Reading the interface of a minibinder for a viral CRAL-TRIO protein

The target is a CRAL-TRIO domain-containing protein from an unclassified Prasinovirus: MDWLRFDPDPDAGILRVEILVGRLIELQPATLEETDEFCKEIYPILDKITRTCLTHDLKQICTANMEGVDMTGIKPVTMMRIIWNIYEHTKSCILLQKCEVHGGGSLFNTLVDAVKGFLPRFMRGMIVLI

The starting binder has 82 residues: GKKEAIQFILKIFKQIYNEYINDPDGKKLFKDVIKAIEKGKASTKEINELRKRLEELKASGKYPEDILVKAILFLMVFHKLQ

Structure prediction before any mutation:
């Protein structure tokens, strides 16, 4: 899996996760059923990230890298399903301290700001637009 | 900006329409939503009527609930952004 990478930094007390959004768009499934099957391949790495964080007492910082990404081919409902499935799989062990979105530009900044008003308060502070 | 965000919301509704909606009443509803978003402006009354129709479609159980929850969410985001 080349679009999700993680790098523990025990001296800093964190585990860094990077999501390469452009590559994920290239690999995106065509249907909801295929999306759920695609997510099953993600779950083992999410479990490894969780175990690594628990073993070394780390908090997770996630970076969604959107620099230079061509959004033309995106299937937004598919992408939201993937994000939801990741959340549902990991919600029992909340280790995420922050999610940084890099290179989202005015599009993502506007969308995220508008969506934040419909999110629980604790989630609003976790998303940082870079 | 705001125009780009509304175009992204339009993509969301078009994906749902093309890939998931298959009954005539549902297709009519999604066409009405898509047309409102393409105009770039809808009154609060128009938004409330479209929302009510989406809630009814969700309650019917014809489609996955999470798809209709997303549709309702992004209709309200469109209302906020316009």
């Amino acid at each position: 899996m080349d679009w999700l990478r993680f790098d523990p930094d025990p001296d800093a007390g964190i585990l860094r996760v990077e999501i390469l959004v452009g590559r994920l768009i290239e690999l995106q499934p065509a249907t909801l059923e295929e999306t759920d099957e695609f997510c099953k391949e993600i779950y083992p790495i999410l479990d490894k990230i969780t175990r690594t964080c628990l073993t070394h007492d780390l908090k997770q910082i996630c970076t969604a890298n959107m620099e230079g990404v061509d959004m033309t081919g995106i299937k937004p409902v598919t992408m939201m399903r993937i994000i939801w499935n990741i959340y549902e799989h990991t919600k029992s062990c909340i280790l995420l301290q922050k999610c940084e979105v890099h290179g989202g530009g005015s599009l993502f900044n506007t969308l995220v700001d508008a969506v934040k008003g419909f999110l629980p308060r604790f989630m609003r502070g976790m998303i940082v637009l870079i | 900006g705001k125009k780009e965000a509304i175009q992204f919301i339009l993509k969301i509704f078009k994906q749902i329409y093309n890939e998931y909606i298959n009954d005539p009443d549902g297709k009519k509803l999604f066409k009405d939503v898509i047309k409102a978003i393409e105009k770039g402006k809808a009154s609060t009354k128009e938004i409330n009527e479209l929302r009510k129709r989406l809630e009814e479609l969700k309650a019917s159980g014809k489609y996955p609930e999470d798809i209709l929850v997303k549709a309702i969410l992004f209709l309200m985001v469109f209302h906020k952004l316009q």

The site is largely helical and hydrophobic. It includes target Leu32, the stretch from Met71 to Trp84, and another from Ser106 to Phe118. The binder meets it with helices 1 and 4. All structures and outcomes here are computed, with no affinity measured. Each mutant is compared with the template, the best design so far.

The first substitution is Tyr20Val, in binder helix 1, where tyrosine rests against target Leu32. Provided Tyr20Val is present, the binder's predicted hold tightens greatly, so this becomes the template. Valine hardly reaches Leu32, but binder Glu19 gains a hydrogen bond to that residue's backbone. Removing the bulky ring may let the helix settle better.

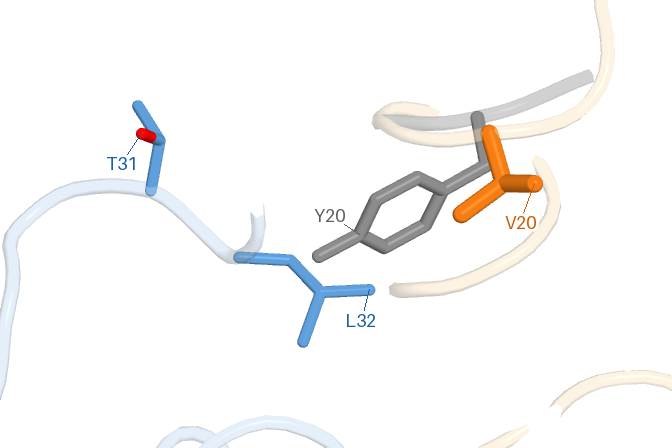
Tyr20Val beside target Thr31 and Leu32, with the old side chain gray, the new one orange and target residues blue. The close-ups each come from a single predicted structure, whose polar contacts are dashed; some don't hold up in repeat predictions, and the text doesn't count them.

Gln15Glu alters a helix 1 residue that lies against target Lys75 and Val77 and hydrogen bonds to Thr78 and the Val77 backbone. The bottom line is poorer predicted binding, and the template stays. Glutamate trades the Thr78 bond for a salt bridge with Lys75, while binder Glu19 loses its bond to Leu32. A new charge pair evidently need not bring a net gain.

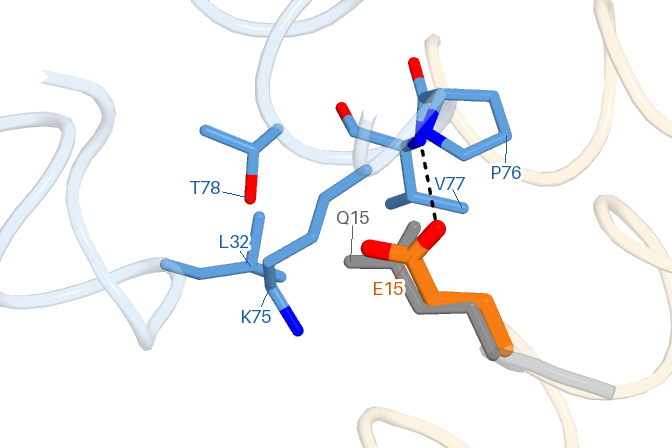
Gln15Glu with target Leu32 and Lys75 through Thr78.

Ile12Val shortens a helix 1 side chain touching target Pro76, Val77 and Met80. Modelled binding does not move appreciably, and isoleucine is kept. Valine retains Pro76 and Val77 but misses Met80, suggesting that this last contact is dispensable.

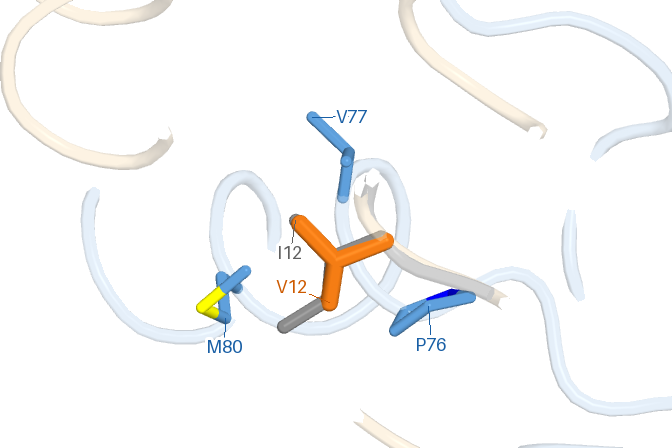
Ile12Val with target Pro76, Val77 and Met80.

Gln15Glu/Asp66Phe changes the glutamine beside target Lys75, Val77 and Thr78 together with a helix 4 aspartate that grazes Arg81. If the pair is applied, predicted binding goes down, so neither is kept. Phe66 meets target Met80, Arg81 and Trp84, but Glu15 holds only Val77, and binder Glu19 loses its links to Leu32 and Lys75. The phenylalanine apparently cannot rescue a design carrying Glu15.

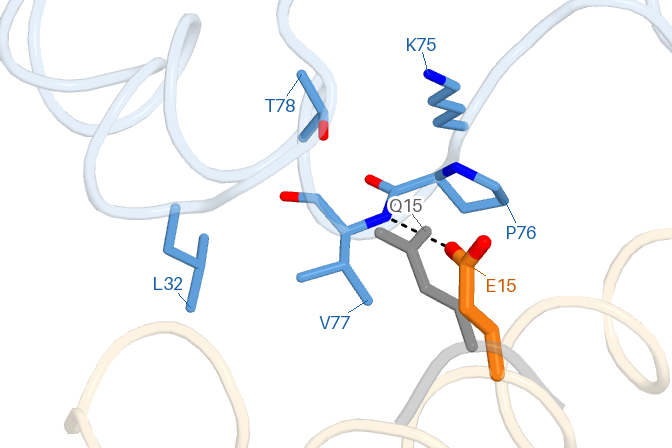
Gln15Glu in the double mutant, with target Leu32 and Lys75 through Thr78.

Lys70Phe replaces a helix 4 lysine lying against target Met80. In terms of predicted binding, it is an improvement, and it becomes the template. The ring keeps Met80 and adds Arg81 and Trp84. An aromatic group probably covers this greasy patch better than a flexible, charged chain.

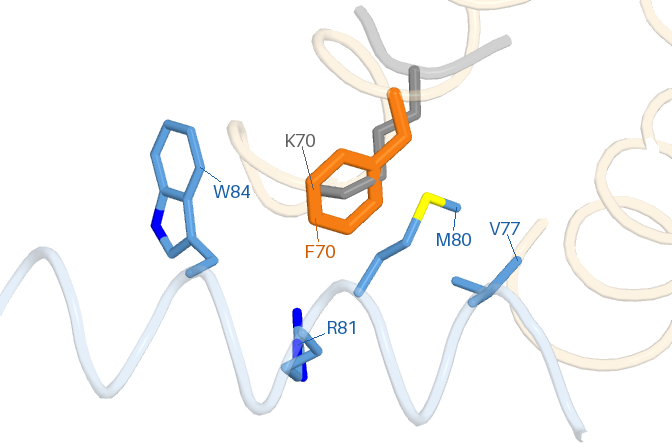
Lys70Phe with target Val77, Met80, Arg81 and Trp84.

Next is Gln15Asp/Asp66Phe. Binder Gln15 still contacts target Lys75, Val77 and Thr78, while Asp66 now forms a salt bridge with Arg81 and touches Trp84. With both substitutions present, the modelled hold tightens, and both enter the template. Asp15 only brushes Pro76 and Val77, whereas Phe66 spreads across Leu32, Met80, Arg81 and Trp84. The ring is the tempting explanation, but this pair alone cannot assign credit.

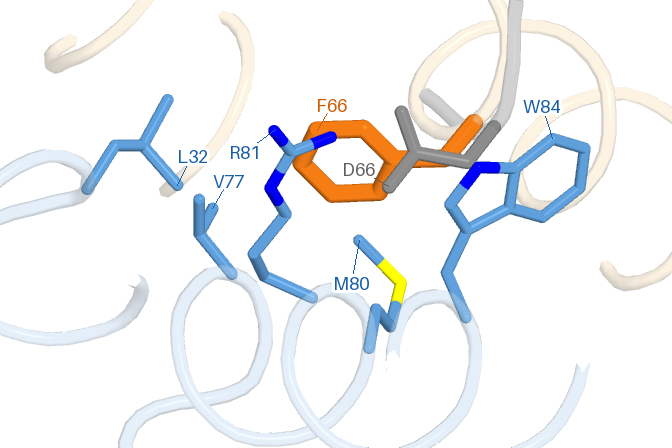
Asp66Phe with target Leu32, Val77, Met80, Arg81 and Trp84.

Ala5Arg/Ile16Val changes two helix 1 residues, the alanine touching target Thr110 and Leu111 and the isoleucine touching Met80. The bottom line is essentially unaffected binding in the model, so the template stays. Arg5 lies on Leu107 and Thr110, and Val16 skims Val77 and Met80. Both positions may be tolerant, or their effects may cancel.

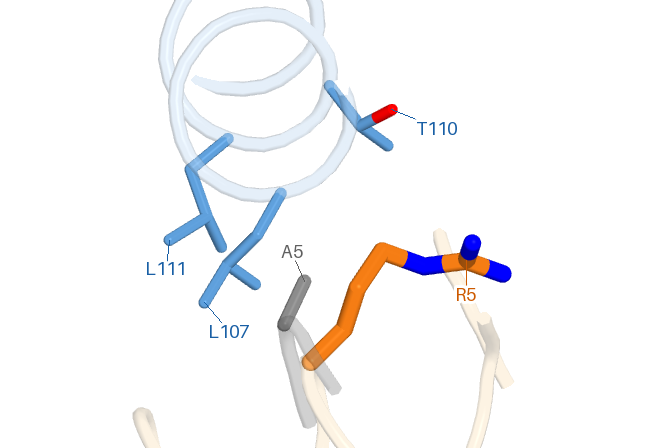
Ala5Arg with target Leu107, Thr110 and Leu111.

Phe66Asn removes the binder ring that spans target Leu32, Met80, Arg81 and Trp84. It is predicted to impair binding severely and is set aside. Asparagine hydrogen bonds to Arg81 and touches Trp84, but leaves Leu32 and Met80. A small neutral amide seems to offer neither broad packing nor a charge to pair with the arginine.

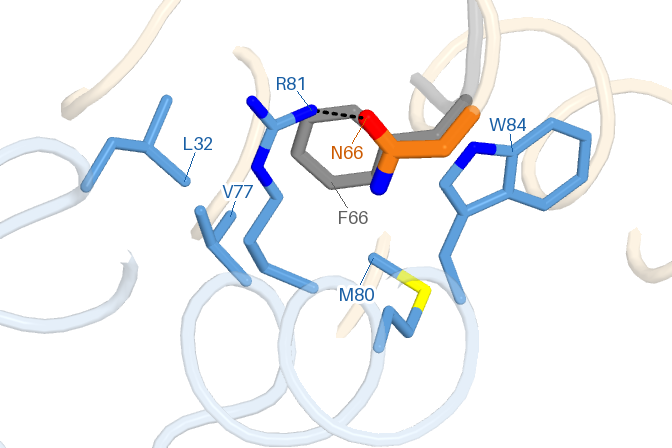
Phe66Asn with target Leu32, Val77, Met80, Arg81 and Trp84.

Phe70Leu/Leu81Ile alters helix 4, where Phe70 now contacts target Met80, Ile83 and Trp84, and Leu81 contacts Ala114. If both are applied, computed binding falls steeply, and the template stands. Leu70 reaches just Val77 and Met80, and Ile81 scarcely meets Ala114. Packing thins at both positions, so either could be responsible.

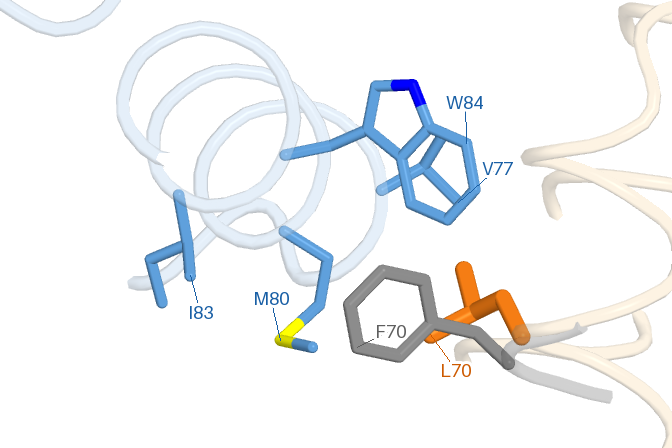
Phe70Leu in the double mutant, with target Val77, Met80, Ile83 and Trp84.

Phe66Asp restores the original residue in place of the ring on target Leu32, Met80, Arg81 and Trp84. In terms of predicted binding, it is neither a gain nor a loss, and Phe66 stays. Aspartate lies against Arg81 and Trp84 and forms a salt bridge with the arginine, which plausibly compensates for the lost packing as asparagine cannot. This mutant also isolates Gln15Asp, pointing to it as the main source of the earlier paired gain.

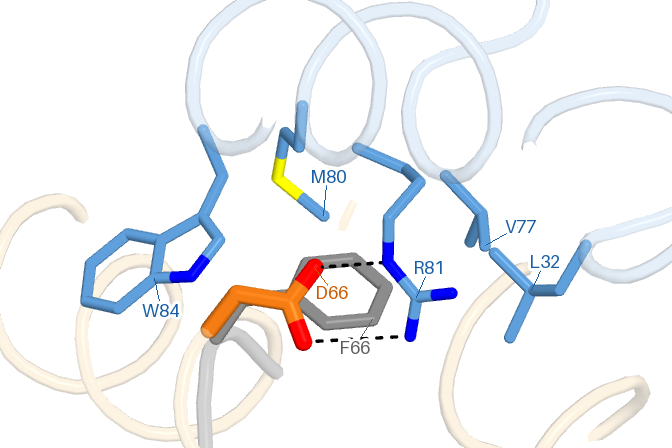
Phe66Asp with target Leu32, Val77, Met80, Arg81 and Trp84.

Ile12Trp enlarges a binder residue that now touches only target Pro76. Provided tryptophan is present, the predicted hold loosens greatly, so isoleucine remains. Trp12 adds Met80, but binder Ile16 loses that residue, Phe70 loses Ile83 and Phe8 loses Leu107. Since valine is tolerated here, the large ring probably disturbs its neighbors' fit.

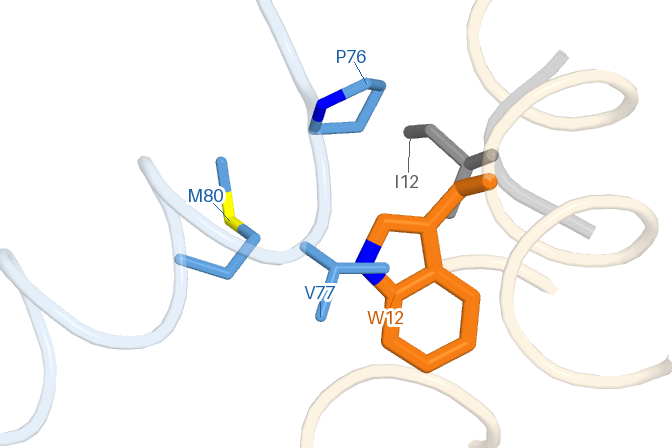
Ile12Trp with target Pro76, Val77 and Met80.

Met76Glu changes a helix 4 residue resting on target Phe118. The bottom line is little change in expected binding, and methionine is retained. Glutamate also touches Phe118, perhaps using its carbon stem while the charge stays in water.

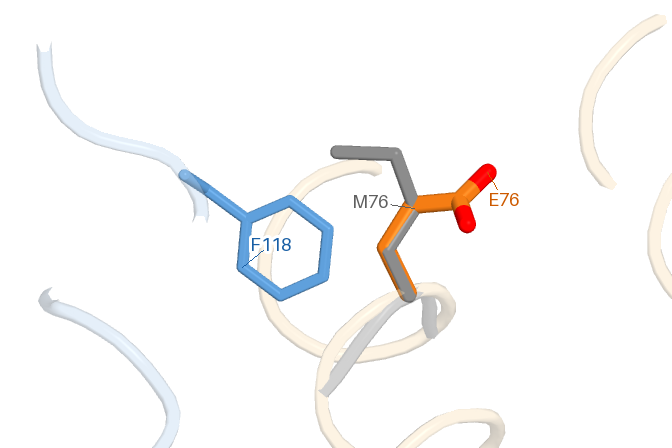
Met76Glu with target Phe118.

Glu4Lys reverses the charge of a helix 1 residue against target Leu107. The prediction barely moves, and the template is unchanged. Lysine makes the same contact, suggesting that the sign of the charge matters little beside this leucine.

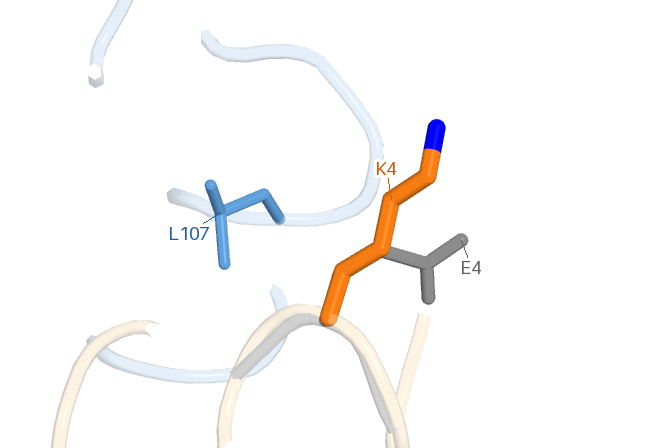
Glu4Lys with target Leu107.

Asp15Trp replaces the binder aspartate that lightly brushes target Pro76 and Val77. If it is applied, predicted binding drops sharply, so aspartate stays. Tryptophan settles on Val77, but binder Glu4, Phe8 and Lys11 lose Leu107, Ile74 and Pro76, respectively. Bulk here may displace helix 1, consistent with short aspartate being the most favorable residue tried.

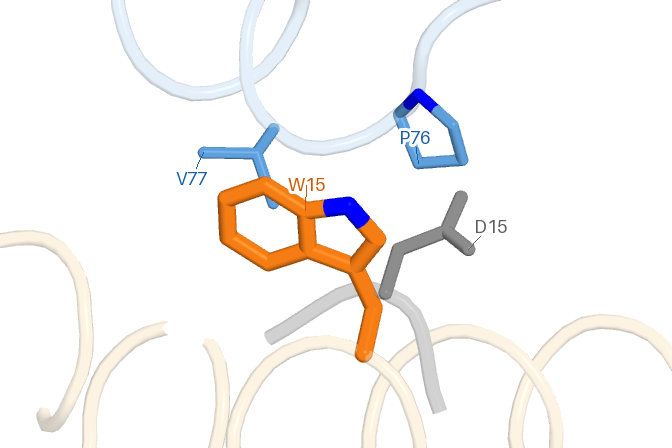
Asp15Trp with target Pro76 and Val77.

Phe70Leu now comes alone, replacing the binder ring on target Met80, Ile83 and Trp84. In terms of modelled binding, it is a large step backward and is not kept. Leucine retains only Met80, so hydrophobicity seems insufficient without the ring's reach. This substitution could by itself account for the loss with Phe70Leu/Leu81Ile, leaving the effect of Ile81 unknown.

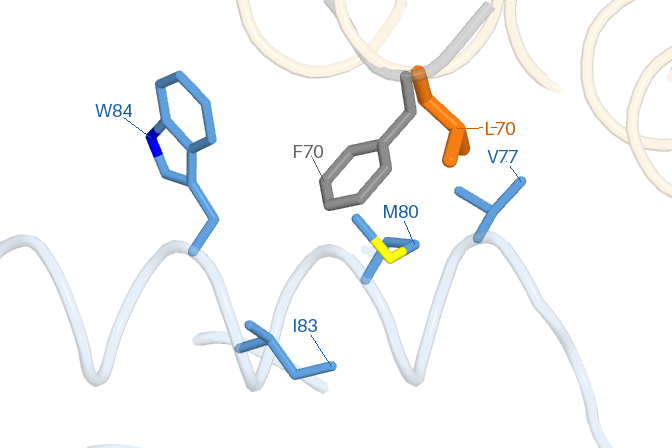
Phe70Leu with target Val77, Met80, Ile83 and Trp84.

Leu73Tyr changes another helix 4 contact with target Phe118. With tyrosine present, the computed hold loosens, and leucine is retained. Tyr73 touches Val115 instead, while binder Val77 loses Ala114 and Val115. The larger ring may prop this part of the helix away from the target.

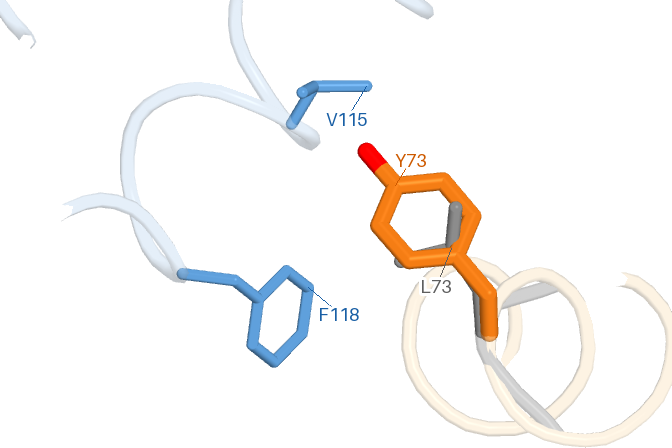
Leu73Tyr with target Val115 and Phe118.

Lys3Glu/Ile67Leu combines a helix 1 lysine lacking any lasting target contact with a helix 4 isoleucine that grazes target Val77. The bottom line is about the same predicted binding, so the template stays. Glu3 likewise finds no steady partner, while Leu67 sits more fully on Val77 and binder Ile12 regains Met80. These additions appear too minor to matter.

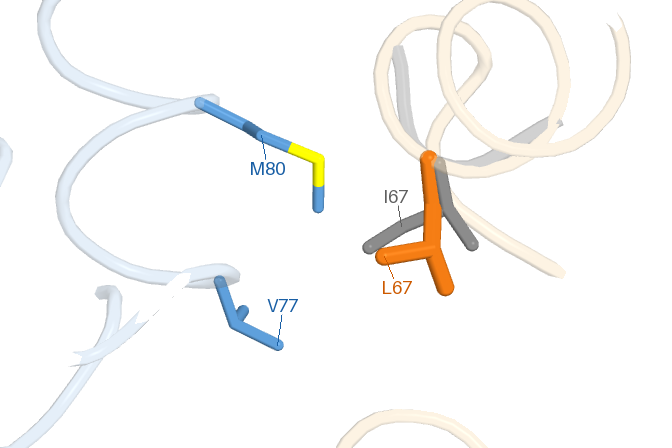
Ile67Leu with target Val77 and Met80.

Gly1Pro/Phe8Tyr alters the binder's first residue, whose backbone hydrogen bonds to target Ser106, and a helix 1 ring touching Met71, Ile74, Leu107 and Leu111. The pair leaves modelled binding roughly where it is and is not adopted. Proline loses the hydrogen bond and only skims Ser106 and Thr110. Tyrosine gives up Ile74 but keeps the other contacts and bonds to the Met71 backbone, so gains and losses may balance.

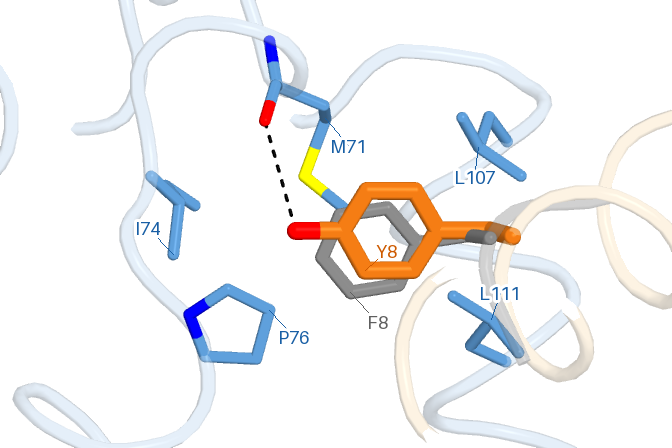
Phe8Tyr with target Met71, Ile74, Pro76, Leu107 and Leu111.

The best design carries Gln15Asp/Tyr20Val/Asp66Phe/Lys70Phe. It has a confidently modelled interface and is predicted to bind far better than the start. Its sequence is: GKKEAIQFILKIFKDIYNEVINDPDGKKLFKDVIKAIEKGKASTKEINELRKRLEELKASGKYPEFILVFAILFLMVFHKLQ

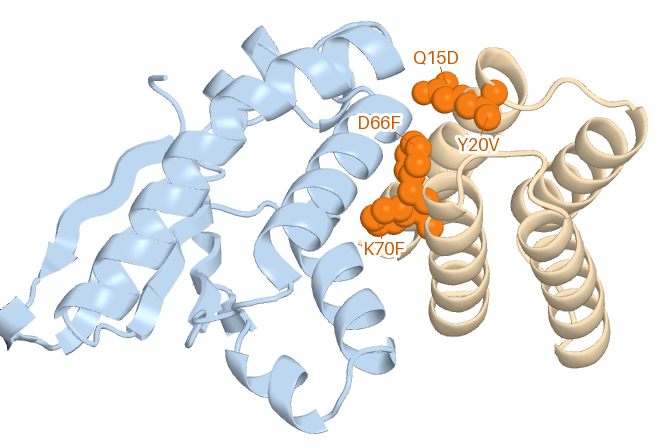
The final complex, with the target pale blue, the binder pale orange and side chains that differ from the start as orange spheres.

For this target, the predictions favor an aromatic ring at binder position 70, covering target Met80, Ile83 and Trp84, over either lysine or leucine. At binder position 66, they accept phenylalanine for broad packing or aspartate for pairing with target Arg81, but disfavor asparagine. Binder Leu73 fares better than tyrosine beside target Phe118.

Along binder helix 1, the predictions favor modest side chains: isoleucine or valine at 12, aspartate at 15 and valine at 20. Tryptophan at 12 or 15, glutamate at 15 and tyrosine at 20 are best avoided. Binder Phe8 supplies aromatic contact with target Met71, Leu107 and Leu111, though no mutant tests removing the ring, and binder positions 4 and 76 tolerate charged replacements. Overall, the models favor covering the patch around target Trp84 while keeping extra bulk out of helix 1.